Client: The surface my binder covers is a patch of helices and loops on Immunity protein 30, from a polymorphic toxin system of Micromonospora pisi.

The target is: MVITSFRHIVTRVGEALEAQFPGVNYEEIEPDLRSLVAVVTGHPRHTADFEEEFISLLQSDNPGKTEILQYSMHLLRWPSVRAATENLLLVSDDPRAARTFERILEAFEPDWEDRDLFADFRS

The starting minibinder is: MTLKEIIEKAIESNNAERRDYLNLFEYEAVKEGGFTKEEAKAFILKFLEAYELGKEAAYKVADEL

Consultant: The binder's second helix lies against the target's Pro95, Arg96, Arg99 and Arg103, and its second and third helices both meet the target's Phe21. Every structure and binding effect here comes from computation rather than experiment.

Client: Each trial mutates the best binder so far, the parent sequence. Does Tyr27 to Glu with Glu52 to Lys compromise recognition of the target?

Consultant: Yes, predicted recognition is badly compromised, and no reliable complex emerges. Tyr27 lies against the target's Arg99, while Glu52 has no steady contact. Losing the ring may matter, but the charge reversal could also contribute.

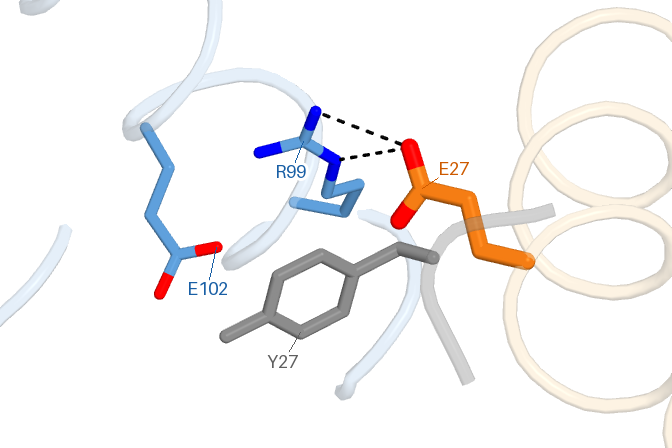
Tyr27 to Glu near the target's Arg99 and Glu102, with the old side chain gray, the new one orange and target residues blue. Throughout, dashed lines are the polar contacts of just the one model drawn; the description keeps to bonds found in a majority of the models.

Client: Does Asp20 to Gln with Leu48 to Met strengthen or weaken the complex?

Consultant: It strengthens the modelled complex, so both mutations enter the parent sequence. Gln20 adds a hydrogen bond to the target's Arg96, which Asp only rested against. Met48, like Leu, meets the target's Phe21 and Pro22. Longer reach at position 20 may help, though neither mutation is isolated.

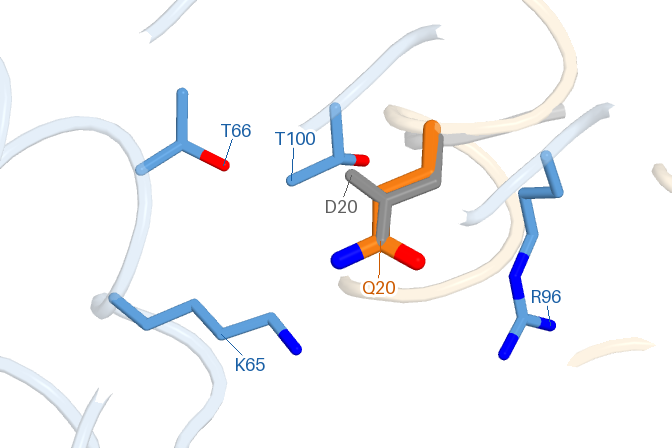
Asp20 to Gln near the target's Lys65, Arg96 and Thr100.

Client: Is combining Asn15 to Asp, Arg19 to Asp and Tyr27 to Phe expected to be affinity-enhancing or affinity-reducing?

Consultant: Expected to be strongly reducing, with the binder's placement uncertain. Asn15 and Arg19 hydrogen-bond to the target's backbone at Glu18 and Leu17 respectively, and Asp cannot normally donate such bonds. Phe retains the ring that faces the target's Arg99, but its own effect is unknown.

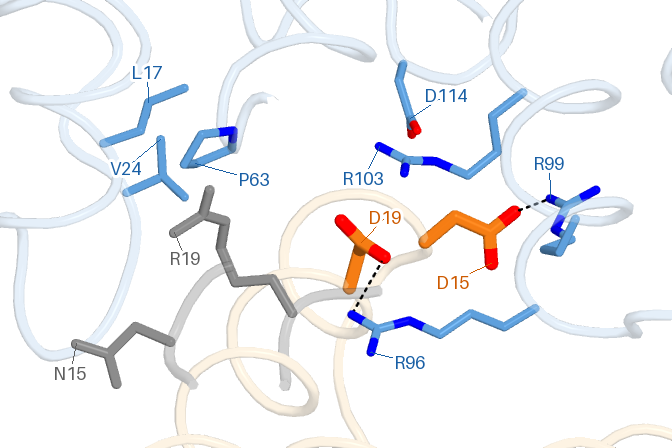
Arg19 to Asp and Asn15 to Asp, with the target's Leu17, Val24 and Pro63.

Client: Which direction does affinity move with Arg19 to Gly, Tyr51 to Asn and Glu52 to Leu?

Consultant: Sharply downward in the prediction, with no dependable pose. Gly removes the side chain that bonds to the target's Leu17 backbone, and the other mutations replace two residues touching the target's Phe21. Any of the three could contribute.

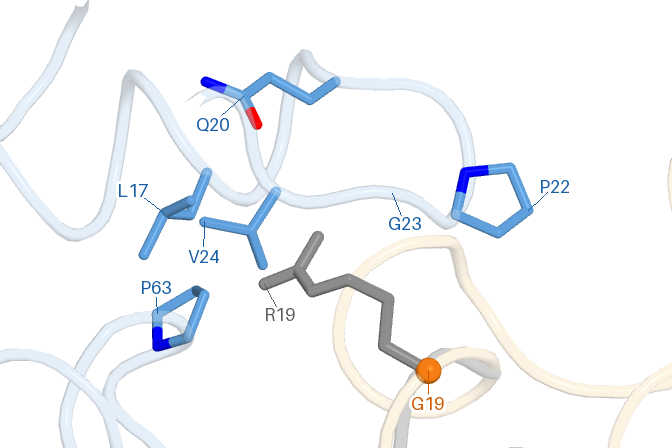
Arg19 to Gly, overlaid on the parent's pose, near the target's Leu17, Gln20 and Gly23.

Client: Tell me what Gln20 to Glu does to affinity.

Consultant: It raises predicted affinity, and Glu20 is carried forward. The hydrogen bond to the target's Arg96 becomes a salt bridge while the packing remains. Since the starting Asp forms no such bridge, both charge and length seem to count.

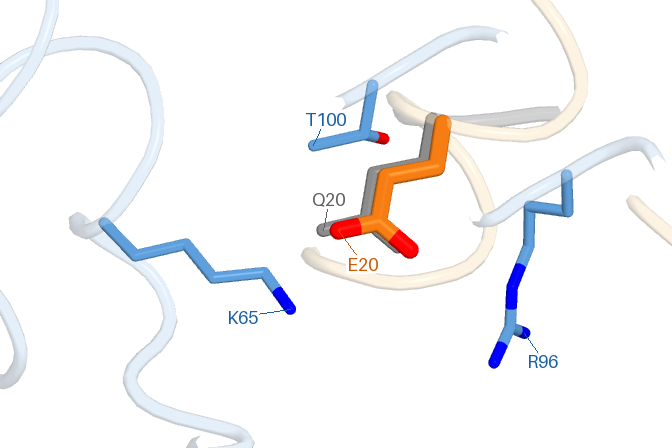
Gln20 to Glu beside the target's Lys65, Arg96 and Thr100.

Client: Does Asn15 to Gly with Leu24 to Lys compromise recognition?

Consultant: Yes, severely in the model, which cannot place the binder confidently. Gly lacks the amide that bonds to the target's backbone at Glu18 and Gln20. Leu24 nestles against the target's Pro95 and Arg99, where Lys would bring positive charge toward arginines. Either change could be responsible.

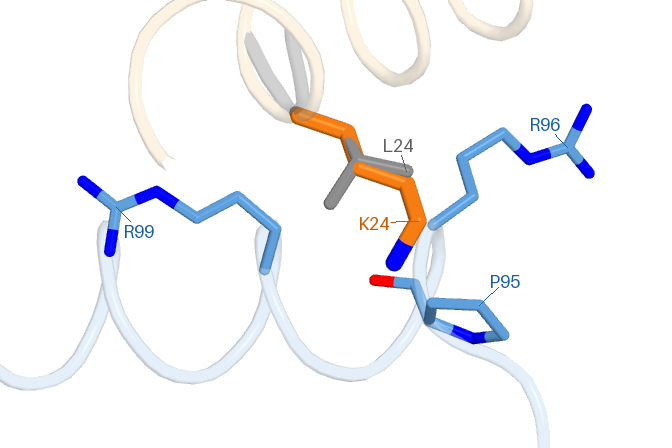
Leu24 to Lys, overlaid on the parent's pose, near the target's Pro95, Arg96 and Arg99.

Client: Does Glu17 to Ala strengthen or weaken the complex?

Consultant: It is predicted to weaken it greatly, leaving the binding mode uncertain. Glu17 rests against the target's Arg96. Ala gives up both reach and negative charge, suggesting that this arginine benefits from a second acidic neighbor.

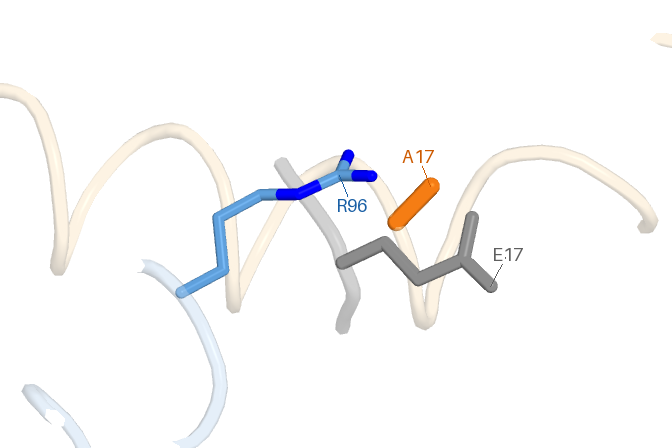
Glu17 to Ala beside the target's Arg96.

Client: Is combining Asn14 to Thr, Tyr27 to His and Glu52 to Gln expected to enhance or reduce affinity?

Consultant: Expected to enhance it, so all three stay. Thr14 grazes the target's Glu18, where Asn has no steady contact. His27 keeps a ring against the target's Arg99, and Gln52 meets the target's Phe21 more fully than Glu does. The binder's Ala16 also gains a backbone hydrogen bond to the target's Glu18. The credit cannot be divided.

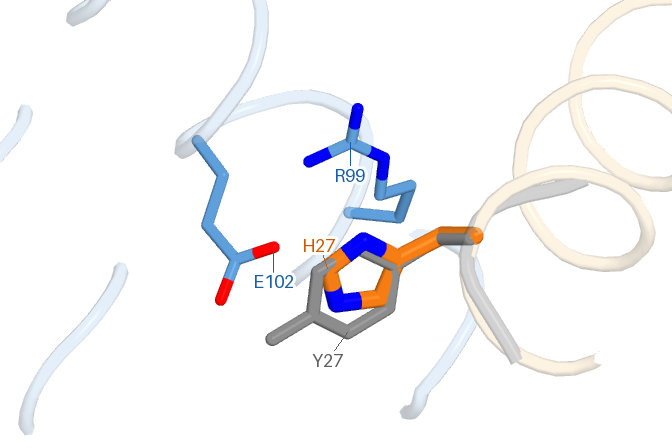
Tyr27 to His near the target's Arg99 and Glu102.

Client: Which way does affinity move with Tyr21 to His?

Consultant: Steeply downward by computation, without a trustworthy complex. Tyr21 lies against the target's Arg96. Its large, electron-rich ring suits arginine's flat, positive end, and the smaller His ring probably substitutes poorly here.

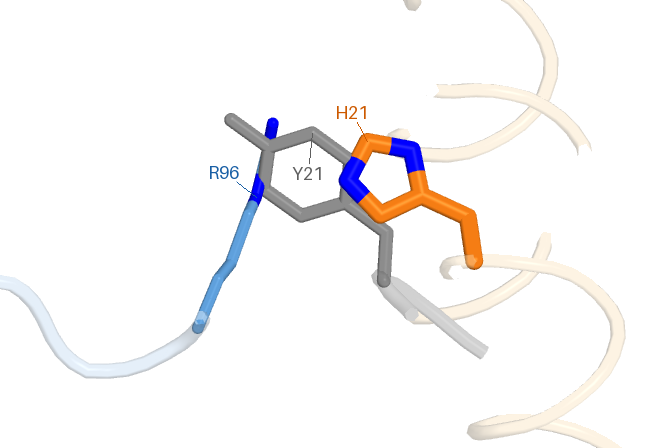
Tyr21 to His beside the target's Arg96.

Client: Tell me what Glu20 to Trp does to affinity.

Consultant: It lowers predicted affinity drastically, and the pose becomes unreliable. Trp cannot form Glu's salt bridge with the target's Arg96. Neutral Gln is accommodated here, so bulk is probably part of the problem.

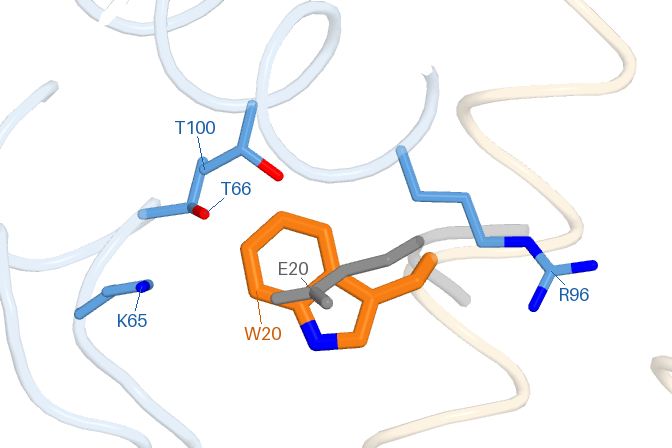
Glu20 to Trp near the target's Lys65, Thr66 and Arg96.

Client: Does Arg18 to Lys with Met48 to Ile compromise recognition?

Consultant: No, predicted recognition improves, and both join the parent sequence. Lys18 still touches the target's Phe21, and Ile48 the target's Phe21 and Pro22, while the binder's Gln52 loses contact with that phenylalanine. These contacts do not explain the gain.

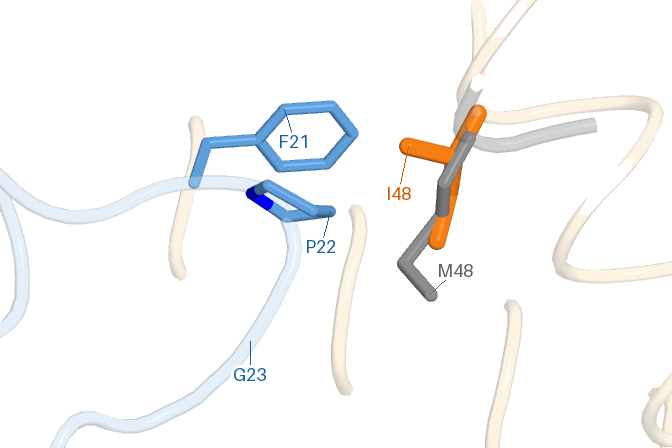
Met48 to Ile near the target's Phe21, Pro22 and Gly23.

Client: Does Asn23 to Asp with Leu24 to Glu strengthen or weaken the complex?

Consultant: It weakens the computed complex greatly, and no convincing arrangement appears. Asn23 touches the target's Arg103, and Leu24 the target's Pro95 and Arg99. Acids might seem suited to these arginines, but losing Leu's nonpolar surface may outweigh any attraction. Asp23 could share the blame.

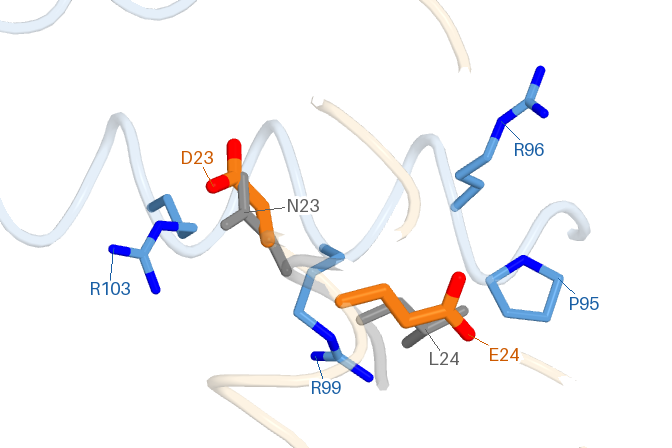
Leu24 to Glu and Asn23 to Asp near the target's Pro95, Arg99 and Arg103.

Client: Is combining Arg19 to Gln, Glu20 to Leu and Leu24 to Phe expected to be enhancing or reducing?

Consultant: Expected to be heavily reducing, with the pose in doubt. Arg19 bonds to the target's backbone at Leu17 and Gln20 and lies along its Gly23 and Val24, which the shorter Gln may not manage. Leu20 forfeits the salt bridge, and Phe24 may crowd the target's Pro95. Their effects are inseparable here.

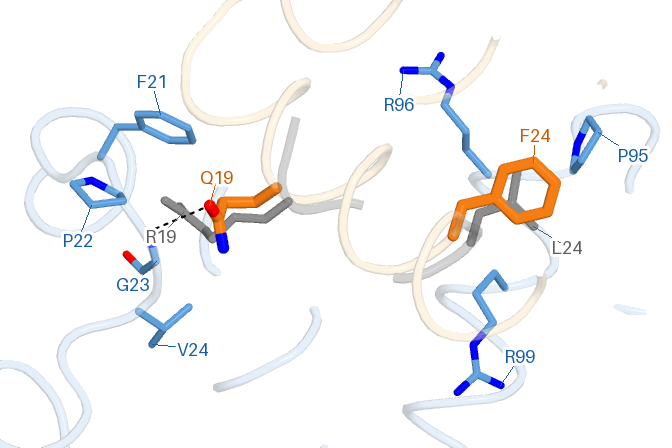
Arg19 to Gln and Leu24 to Phe, with the target's Gly23, Val24, Pro95 and Arg99.

Client: Which direction does affinity move with Lys18 to Arg?

Consultant: Nowhere much; the prediction stays put, and Lys18 remains. Both side chains touch the target's Phe21, although with Arg the binder's Glu17 loses a salt bridge to the target's Arg96. This reversal suggests that Ile48 accounts for the earlier paired gain.

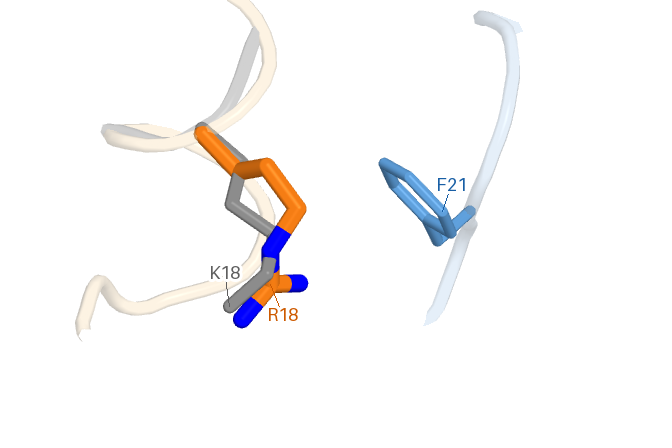
Lys18 to Arg beside the target's Phe21.

Client: Tell me what Phe35 to Met does to affinity.

Consultant: It leaves predicted affinity essentially unchanged, so Phe35 stays. Neither residue at this binder loop position makes steady contact with the target.

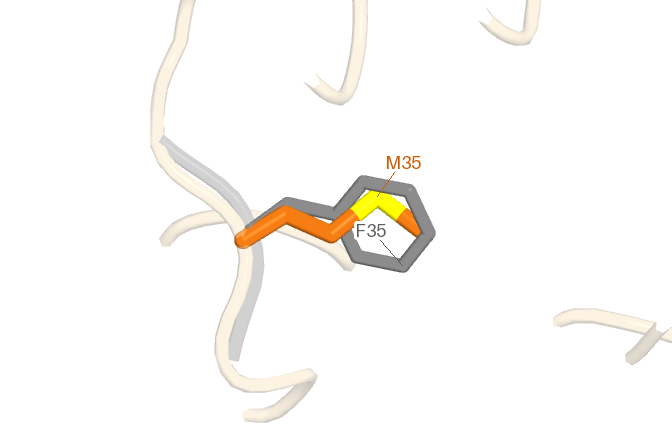
Phe35 to Met, with no target residue close enough to draw.

Client: Does Asn15 to Pro compromise recognition?

Consultant: Yes, predicted recognition is compromised. Pro still touches the target's Phe21 but loses Asn's backbone and side-chain hydrogen bonds to the target's Glu18, presumably because it has no donor. The binder's Ala16 also loses its bond there, and Arg19 trades the backbone of the target's Gln20 for that of Pro63.

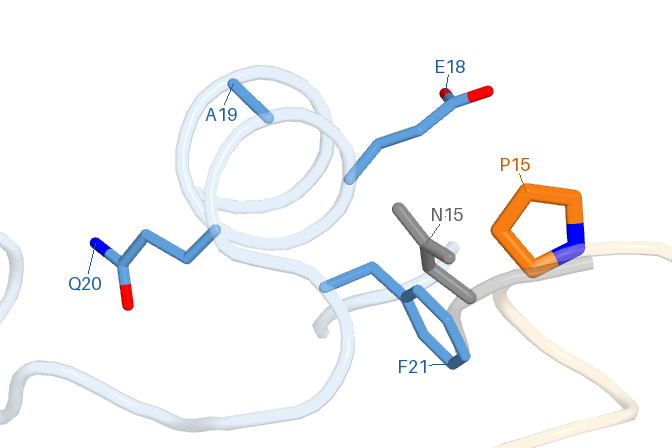
Asn15 to Pro near the target's Glu18, Gln20 and Phe21.

Client: Does combining Ala16 to Leu, Glu20 to Asn and Asn23 to His strengthen or weaken the complex?

Consultant: It weakens it greatly in the prediction, with no credible placement. Leu may be too large where Ala16 meets the target's Pro63, Asn20 cannot form the salt bridge, and His23 alters the contact with the target's Arg103. No single cause can be assigned.

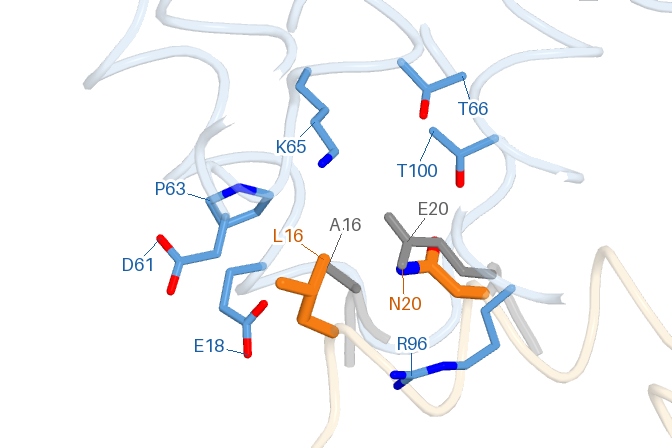
Ala16 to Leu and Glu20 to Asn near the target's Pro63, Lys65 and Arg96.

Client: Which design is best overall?

Consultant: The one carrying Thr14, Lys18, Glu20, His27, Ile48 and Gln52. Its interface is confidently modelled, and its predicted binding is far better than the starting design's.

Its sequence is: MTLKEIIEKAIESTNAEKREYLNLFEHEAVKEGGFTKEEAKAFILKFIEAYQLGKEAAYKVADEL

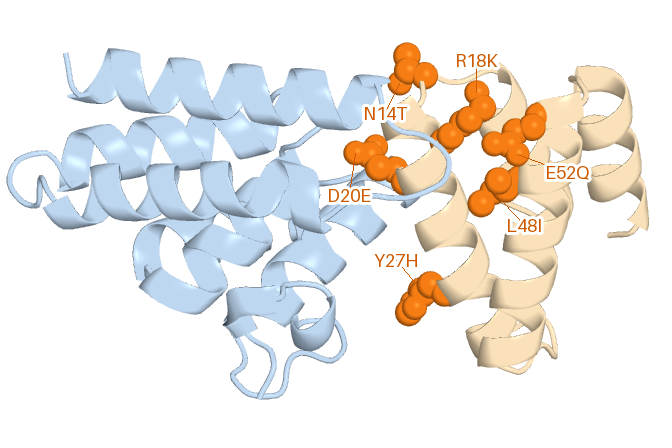
The final complex, with the target pale blue, the binder pale orange and side chains that differ from the start as orange spheres.

Client: What does this target want from a binder?

Consultant: The predictions favor surrounding the target's Arg96 with long acids at binder positions 17 and 20 and tyrosine at 21. At the target's Phe21, they favor nonpolar Ile48, with Lys or Arg at 18, and Asn15 supplying hydrogen bonds to the nearby backbone. They disfavor Ala17, Trp20, His21 and Pro15.

Less certainly, since these positions change only alongside others, they favor Arg19 reaching the target's backbone, Tyr51 against its Phe21, Leu24 against its Pro95 and a ring at 27 against its Arg99. Variants with either charge at binder position 24 fare poorly, so nearby arginines alone are no reason to trade a nonpolar contact for an acid.